# Mutating a minibinder against the N-terminal domain of DsbD

The target, the N-terminal domain of the thiol:disulfide interchange protein DsbD from Guyparkeria sp. SB14A: MAEAAETTGGPGETRDHVAVEARAVEGGAAIIVRLAIDEGFHINANPASEDFLVPTRVTALDGEIGPIDYPEGRPFRAEFARSAIDVYEGVIELRVPVTGGMPTRLLLDLQACDDEVCLAPDEVEVAVDQGGE

The starting binder, 72 residues long: QEEFDFEEYRGEIEEFFDELFLGKGYNYEVEQDEDGNVLVRVWRKDEDEDDYYLLKWTPEDLFKYKYYSYYR

Predicted structure:
Amino acid sequence: MAEAAETTGGPGETRDHVAVEARAVEGGAAIIVRLAIDEGFHINANPASEDFLVPTRVTALDGEIGPIDYPEGRPFRAEFARSAIDVYEGVIELRVPVTGGMPTRLLLDLQACDDEVCLAPDEVEVAVDQGGE
Amino acid sequence: QEEFDFEEYRGEIEEFFDELFLGKGYNYEVEQDEDGNVLVRVWRKDEDEDDYYLLKWTPEDLFKYKYYSYYR
Repeated sequence: MAEAAETTGGPGETRDHVAVEARAVEGGAAIIVRLAIDEGFHINANPASEDFLVPTRVTALDGEIGPIDYPEGRPFRAEFARSAIDVYEGVIELRVPVTGGMPTRLLLDLQACDDEVCLAPDEVEVAVDQGGE
Repeated sequence: QEEFDFEEYRGEIEEFFDELFLGKGYNYEVEQDEDGNVLVRVWRKDEDEDDYYLLKWTPEDLFKYKYYSYYR
């Protein structure tokens, strides 16, 4: 690390490391939520591996959605830990079934970690892009 | 900065962590680092304390996490 005086930021907030987009697909029967996670970071899978970890979770702020079949996470082990946790890395997509009115906004619970520490969880609101259908 | 007095809130924070960790089969240690962040080492009671998870939060993030724990 450079000899800059007092690095004031830690690794930042969870939302700083995950880009989130949501778009309607299948003629409005579903929403695809795309998560692009910064290199060097991962977010907890759903379900999370420990009680104190916050899993990736999508809820609708309006409209009605059905159960989400969250993808299987992959094991991640920090350099100092013997136990792995299930995580998502890179780019993942979640399919959110629409069972009533199409949501205009979704709320995501996320918690990002790097190789050494887990950041605080964050709630990220995302608008559903319905495109020019 | 010195705007958040961790020692003033330590008791309240440790009561929360006791329930979150000790009641769930974990041990923990909490300290404030030189930048004012809260560092929490957490390990399973039946494992070596060198096999731990590390949480690092600003004081603001600590209270956000506490909120999530109550309303999730």

The site includes the target's loops around Phe52 and Arg82 and its stretch from Val117 to Glu123. The binder surrounds target Phe52 with hydrophobic side chains, pairs its third strand with the backbone of target Cys118, and lays its second helix near target Pro121.

All structures and outcomes here are computed, not measured. Each round mutates the parent sequence, the best design so far, and is compared with it. Mutated residues are always the binder's.

## Round 1: Phe21Arg, Lys24Glu, Leu54Met, Leu55Phe

Arginine goes in place of Phe21 and phenylalanine in place of Leu55, both touching target Phe52. Glutamate replaces Lys24, which grazes target Asp51, and methionine replaces Leu54, against target Val117.

The mutations are predicted to harm binding. No reliable complex emerges, though a charge beside the target's ring is one plausible cause.

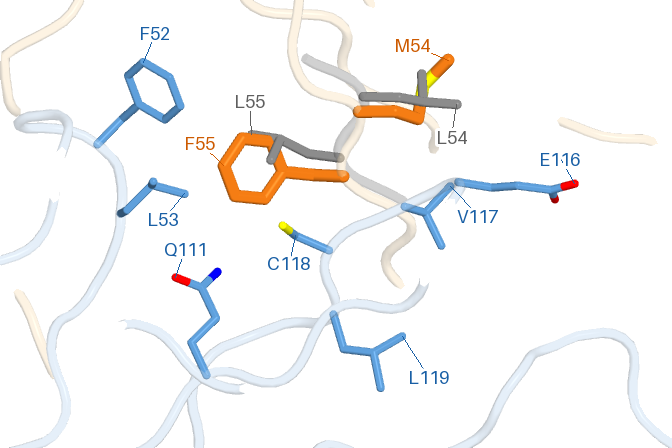
Leu54Met and Leu55Phe near target Phe52, Val117 and Cys118, with old side chains gray, new ones orange and target residues blue. The close-ups each come from a single predicted structure, whose polar contacts are dashed; the discussion ignores those that don't recur across predictions.

## Round 2: Phe21Pro, Glu47Tyr, Tyr53Ala, Leu55Ala

Proline replaces Phe21, and alanines replace Tyr53 and Leu55, all contacts of target Phe52. Tyrosine replaces Glu47, which brushes target Ser83.

Predicted engagement is greatly reduced, and the binder's placement is uncertain. Smaller side chains probably strip the pocket around target Phe52, and proline may disrupt the first helix.

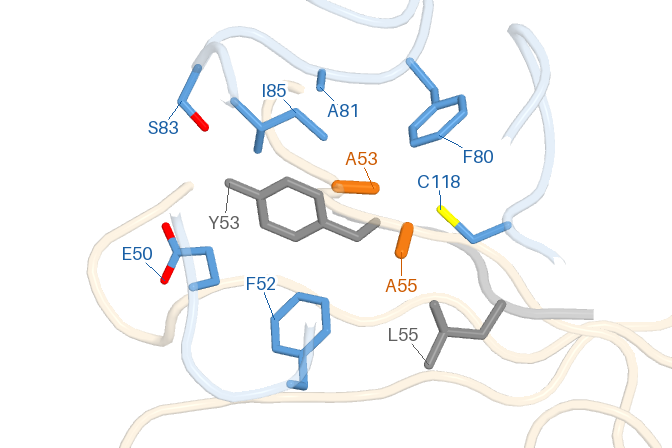
Tyr53Ala and Leu55Ala near target Glu50, Phe52 and Ile85.

## Round 3: Tyr53Arg, Leu54Phe, Lys56Arg, Arg72Ala

Arginine goes in place of Tyr53, beside target Glu50 and Phe52. Phenylalanine replaces Leu54 and arginine replaces Lys56, both on target Val117. Alanine replaces Arg72, which forms a salt bridge with target Asp109.

Predicted affinity decreases. Without a dependable model of the complex, no contact explains why.

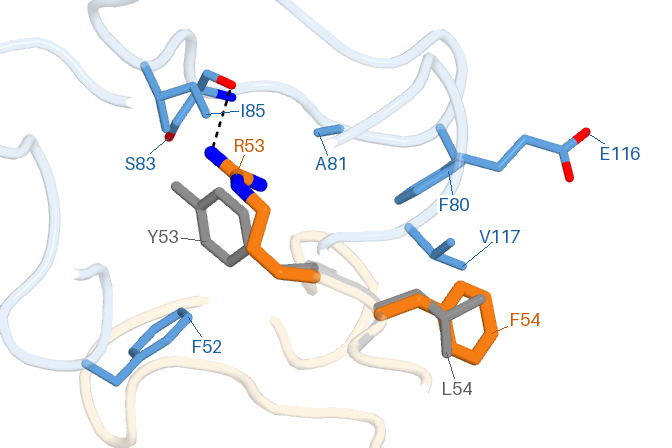
Tyr53Arg and Leu54Phe near target Phe52, Ile85 and Val117.

## Round 4: Tyr52Phe, Leu54Ala

Phenylalanine goes in place of Tyr52, a loop residue skimming target Phe80 and Ala81. Alanine replaces Leu54, which touches target Val117 and hydrogen-bonds to target Cys118.

Predicted binding is essentially unchanged, and the parent sequence stays. Both new residues reach target Phe80, while Leu55 leaves target Phe52. Ala54 keeps the bond to target Cys118, which needs only backbone atoms, perhaps explaining the tolerance.

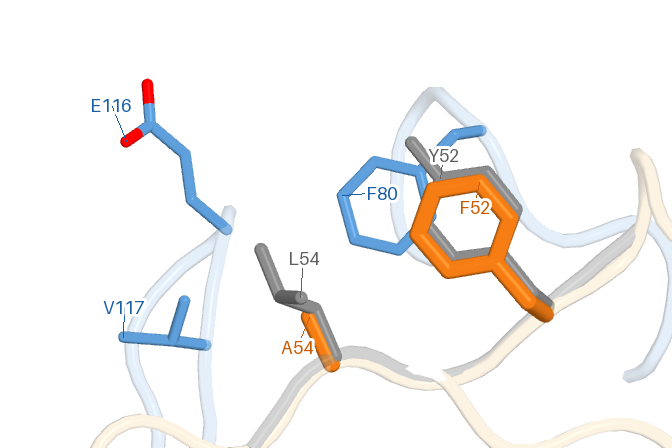
Leu54Ala and Tyr52Phe beside target Phe80, Glu116 and Val117.

## Round 5: Arg44His, Asp51Ser, Leu55Tyr, Tyr68Gln

Histidine replaces Arg44, the salt-bridge partner of target Glu50, and serine replaces Asp51, bonded to target Arg82's backbone. Tyrosine replaces Leu55, on target Phe52, and glutamine replaces Tyr68, on target Pro121 and Glu123.

The set appears detrimental to predicted binding, and no trustworthy arrangement is found. Mostly neutral histidine would be a poor partner for target Glu50, but its effect is not isolated.

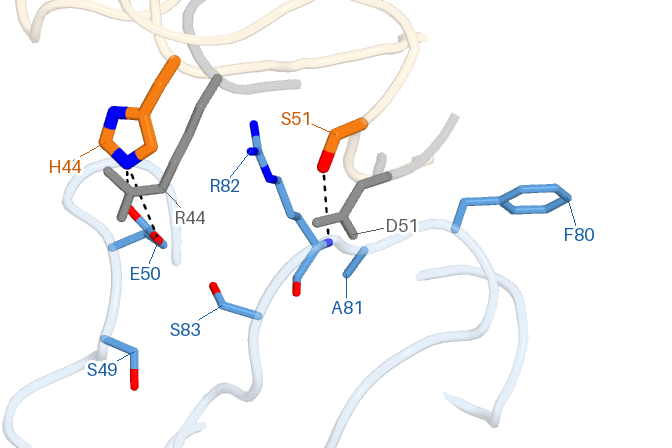
Asp51Ser and Arg44His near target Glu50 and Arg82.

## Round 6: Tyr52Leu, Leu55Tyr

Leucine goes in place of Tyr52, at the fringe of target Phe80, and tyrosine in place of Leu55, on target Phe52.

By the model's reckoning, this variant binds about as well as the parent sequence, which is retained. The binder shifts: Tyr55 meets target Phe52, Leu53 and Cys118, but binder Asp51 releases target Arg82. Gains and losses seem to cancel.

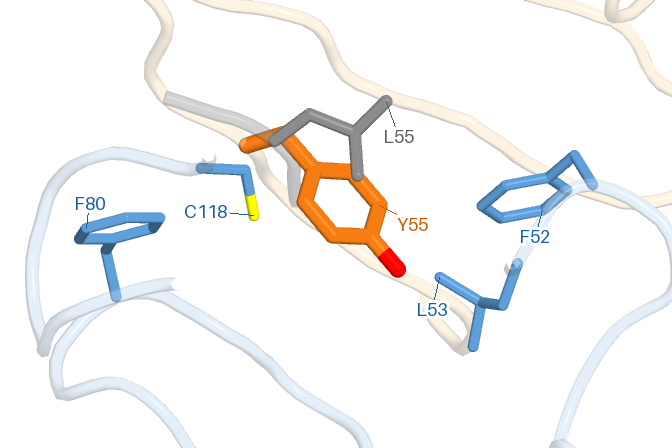
Leu55Tyr near target Phe52, Leu53 and Cys118, with the old binder overlaid on the new pose.

## Round 7: Tyr53Ile

Isoleucine goes in place of Tyr53, which hydrogen-bonds to target Glu50 and touches target Phe52 and Ile85.

The mutation is predicted to benefit binding and joins the parent sequence. Ile53 keeps only the contact with target Phe52, while binder Asp51 gains target Ser83. Isoleucine favors strands and may fit the pocket better, outweighing the lost hydrogen bond.

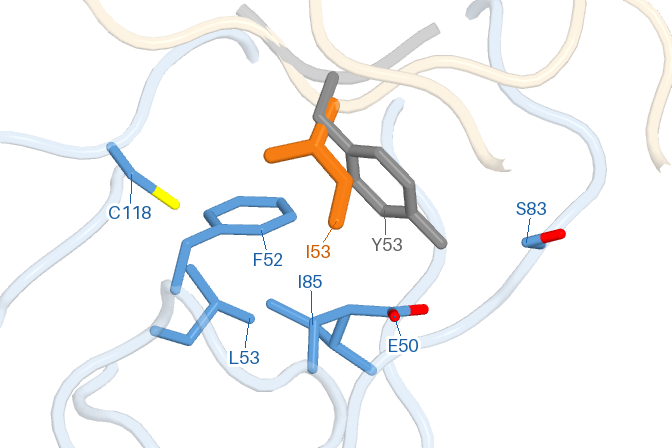
Tyr53Ile near target Glu50, Phe52 and Ile85.

## Round 8: Ile53Val, Leu54Phe, Lys56Glu, Tyr68Glu

Valine replaces Ile53, on target Phe52. Phenylalanine replaces Leu54 and glutamate replaces Lys56, both on target Val117. Glutamate also replaces Tyr68, on target Glu123.

Modelled engagement falls sharply. Strand pairing survives, but Glu68 disengages, and Leu55 and Tyr65 lose contacts with target Phe52. The added acids may be repelled by target Glu116 and Glu123.

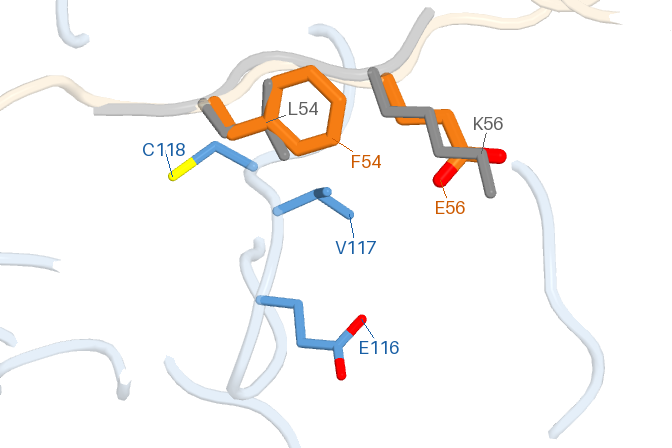
Lys56Glu and Leu54Phe beside target Glu116, Val117 and Cys118.

## Round 9: Tyr26Leu, Asp48Tyr, Asp51Lys, Tyr68Phe

Leucine replaces Tyr26, which hydrogen-bonds to target Glu50 and Asp51. Tyrosine replaces Asp48, near target Arg82, and lysine replaces Asp51, bonded to target Arg82 and Ser83. Phenylalanine replaces Tyr68, on target Glu123.

Predicted affinity drops steeply. The binder moves, Leu26 retains only target Phe52, Lys51 merely grazes its loop, and Tyr48 and Phe68 make no lasting contact. Lost hydrogen bonds probably contribute.

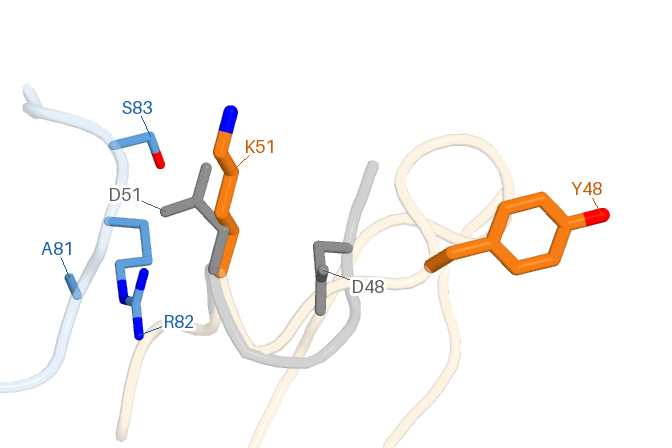
Asp51Lys and Asp48Tyr near target Ala81, Arg82 and Ser83.

## Round 10: Val42Leu

Leucine goes in place of Val42, which meets target Phe52 from the second strand.

The variant is severely impaired in predicted binding. Leu42 still touches the ring, but Leu55 no longer does. That loss was tolerated in round 4, so crowding by the longer side chain may be the real cause.

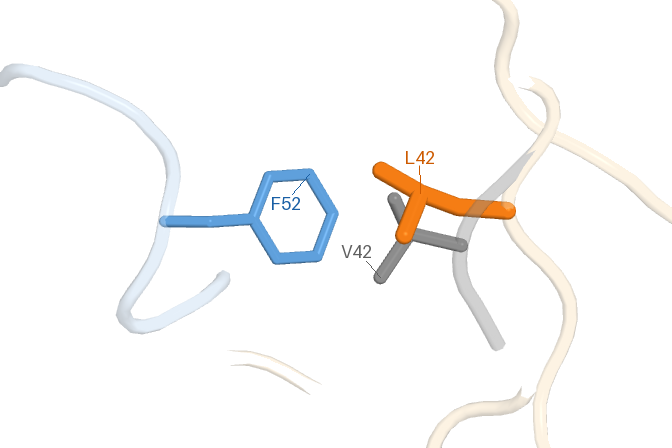
Val42Leu beside target Phe52.

## Round 11: Glu2Ser, Asn37Asp, Asp51Asn, Asp61Arg

Serine replaces Glu2 and aspartate replaces Asn37, neither in steady contact with the target. Asparagine replaces Asp51, bonded to target Arg82 and Ser83. Arginine replaces Asp61, on target Ala120 in the second helix.

The set appears beneficial to predicted binding, and all four are carried forward. Arg61 forms salt bridges with target Glu13 and Asp122, while Lys64 loses its own with the latter and Asn51 makes only light contact. Charge complementarity is a likely reason, though no mutation is tested alone.

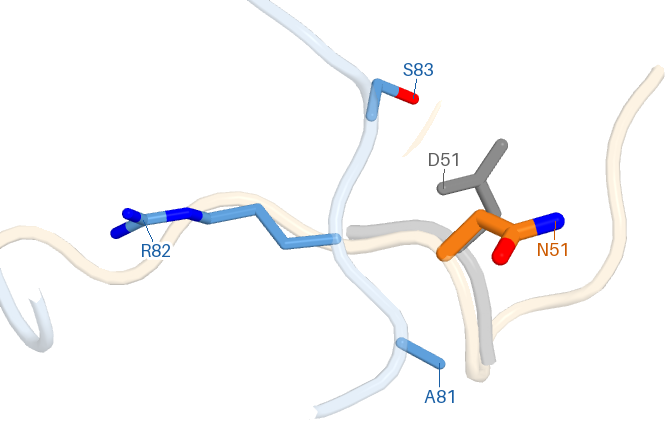
Asp51Asn near target Ala81, Arg82 and Ser83.

## Round 12: Trp57Phe

Phenylalanine goes in place of Trp57, which spans target Leu119, Ala120 and Pro121.

By the model's reckoning, this is a weaker binder. Phe57 reaches only target Ala120, and Tyr65 leaves target Val54. The smaller ring apparently cannot cover this nonpolar stretch.

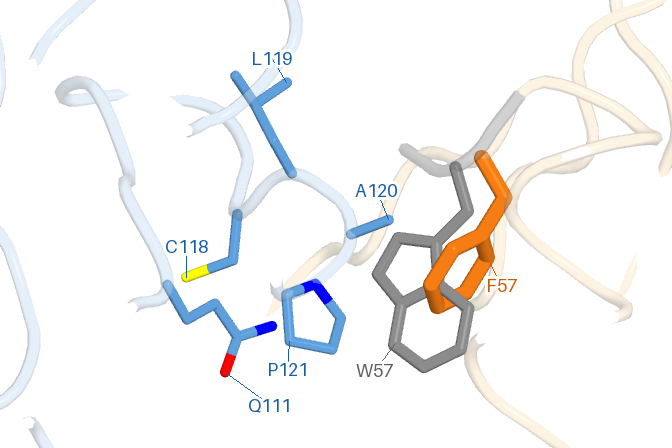
Trp57Phe near target Leu119, Ala120 and Pro121.

## Round 13: Phe21Met, Tyr26His, Asp37Phe, Thr58Asn

Methionine replaces Phe21 and histidine replaces Tyr26, both on target Phe52. Phenylalanine replaces Asp37, which has no stable target contact, and asparagine replaces Thr58, which brushes target Glu13.

The mutations are predicted to do great harm to binding. His26 bonds to target Glu50 but loses target Asp51, and Arg61 and Tyr65 also lose contacts. New ones made by Phe37 and Tyr70 evidently do not compensate.

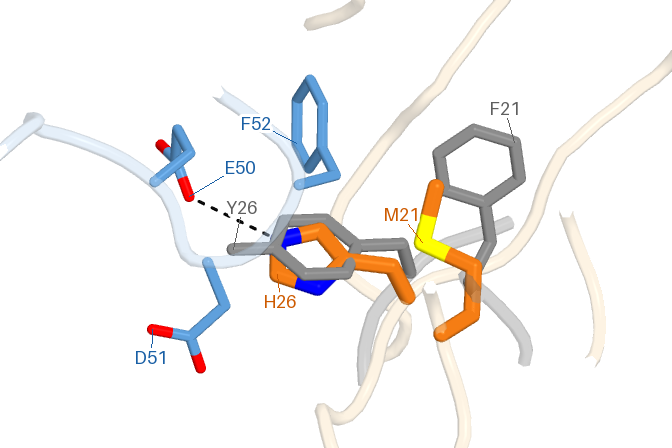
Tyr26His and Phe21Met near target Glu50, Asp51 and Phe52.

## Round 14: Tyr26Phe, Tyr52Phe, Leu55His, Tyr68Phe

Phenylalanines go in place of Tyr26, bonded to target Glu50 and Asp51, and of Tyr52 and Tyr68, both peripheral. Histidine replaces Leu55, now lightly touching target Phe52 and Cys118.

Computed engagement is much lower, with no credible binding geometry. Removing Tyr26's hydroxyl and putting a polar ring near target Phe52 are both suspects.

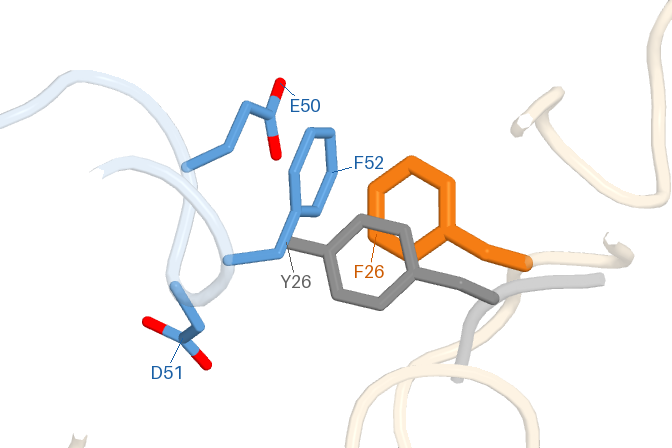
Tyr26Phe near target Glu50, Asp51 and Phe52.

## Round 15: Leu20Arg, Tyr26Phe, Tyr65Arg, Tyr68Leu

Arginines replace Leu20, bordering target Phe52, and Tyr65, on target Val54 and Pro121. Phenylalanine replaces the hydrogen-bonding Tyr26, and leucine the peripheral Tyr68.

Predicted affinity decreases greatly, and the complex cannot be modelled reliably. Charges on nonpolar patches may compound the missing hydroxyl at position 26.

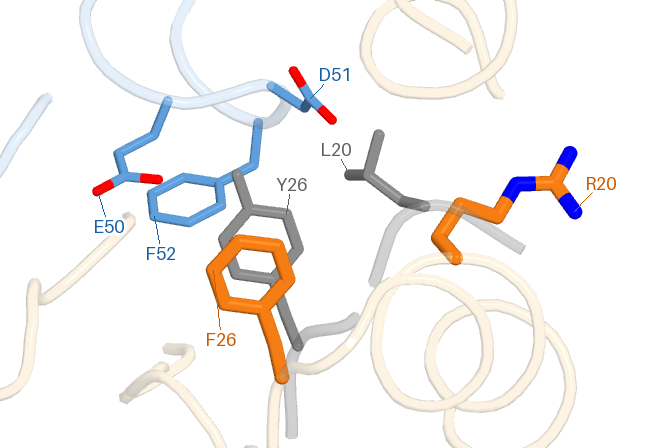
Tyr26Phe and Leu20Arg near target Glu50, Asp51 and Phe52.

## Round 16: Arg44Leu, Asp50Glu, Arg61Gln, Tyr65Trp

Leucine replaces Arg44, paired with target Glu50, and glutamine replaces Arg61, paired with target Glu13 and Asp122. Glutamate replaces Asp50, near target Arg82, and tryptophan replaces Tyr65, on target Val54 and Pro121.

The variant is heavily impaired in modelled binding. Gln61 bonds to target Gly12's backbone, and Trp65 keeps only target Pro121. New salt bridges, from binder Glu50 to target Arg82 and Lys64 to target Asp122, seem not to offset those the arginines made.

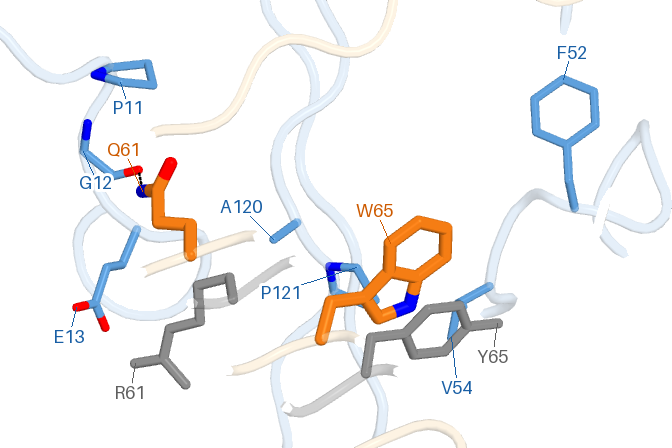
Arg61Gln and Tyr65Trp near target Gly12, Glu13, Val54 and Pro121.

## Round 17: Phe21Leu, Gly23Lys

In the first helix, leucine goes in place of Phe21, on target Phe52, and lysine in place of Gly23, which has no persistent target contact.

The pair appears beneficial to predicted binding and enters the parent sequence. Leu21 keeps its contact, Lys23 makes none, and Arg61 gains a bond to target Pro121's backbone. The contacts explain little; leucine may fit better, or replacing glycine may steady the helix.

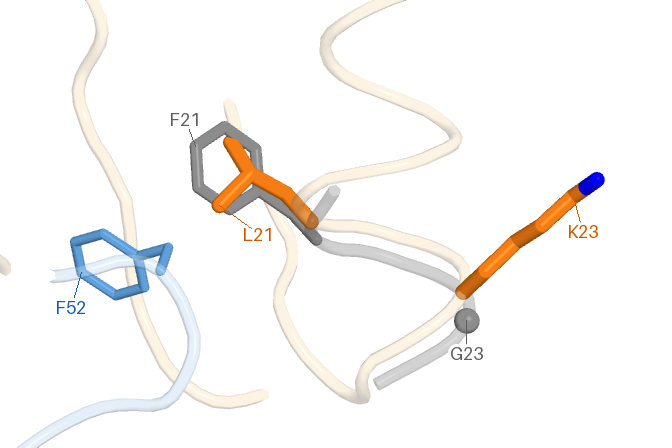
Phe21Leu and Gly23Lys with target Phe52.

## Round 18: Asp48Asn, Ile53Val, Leu54Val, Arg61Met

Asparagine replaces Asp48, now paired with target Arg82, and methionine replaces Arg61, paired with target Asp122. Valines replace Ile53, on target Phe52, and Leu54, on target Val117.

By the model's reckoning, this is a far weaker binder. The valines keep their contacts and Met61 still touches target Glu13 and Ala120, but both salt bridges vanish, the likeliest cause.

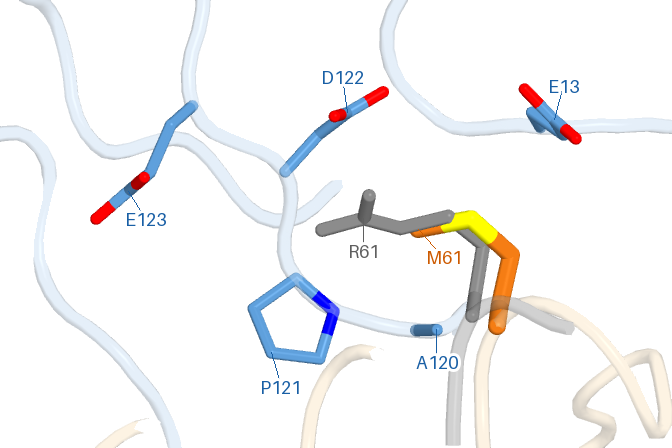
Arg61Met near target Glu13, Ala120 and Asp122.

## The best design

The round 17 design is the best overall: QSEFDFEEYRGEIEEFFDELLLKKGYNYEVEQDEDGDVLVRVWRKDEDEDNYILLKWTPERLFKYKYYSYYR

It carries Glu2Ser, Phe21Leu, Gly23Lys, Asn37Asp, Asp51Asn, Tyr53Ile and Asp61Arg. It is predicted to bind far better than the starting binder, through a confidently modelled interface.

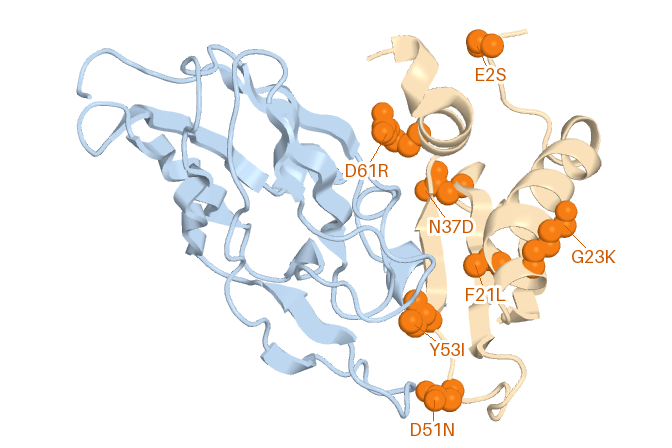
The final complex, with the target pale blue, the binder pale orange and side chains that differ from the start as orange spheres.

## What this target wants

The predictions favor a fitted hydrophobic pocket for target Phe52, built from binder Leu20, Leu21, Val42, Ile53 and Leu55. Single mutations support valine over leucine at 42 and isoleucine over tyrosine at 53. They also support tryptophan over phenylalanine at 57, covering target Leu119 to Pro121, with Tyr65 alongside. Positions 54 and 56 supply backbone pairing with target Cys118, while positions 52, 54 and 55 tolerate some side-chain change.

Around this core, the predictions favor matched polar partners: Tyr26 and Arg44 for target Glu50, Asp48 and Asn51 for the target's Arg82 loop, and Arg61 for target Asp122. This evidence comes from combined mutations and is less certain. The changes to avoid, by the same predictions, are crowding or charging the pocket, shrinking Trp57, removing Tyr26's hydroxyl and neutralizing the salt bridges.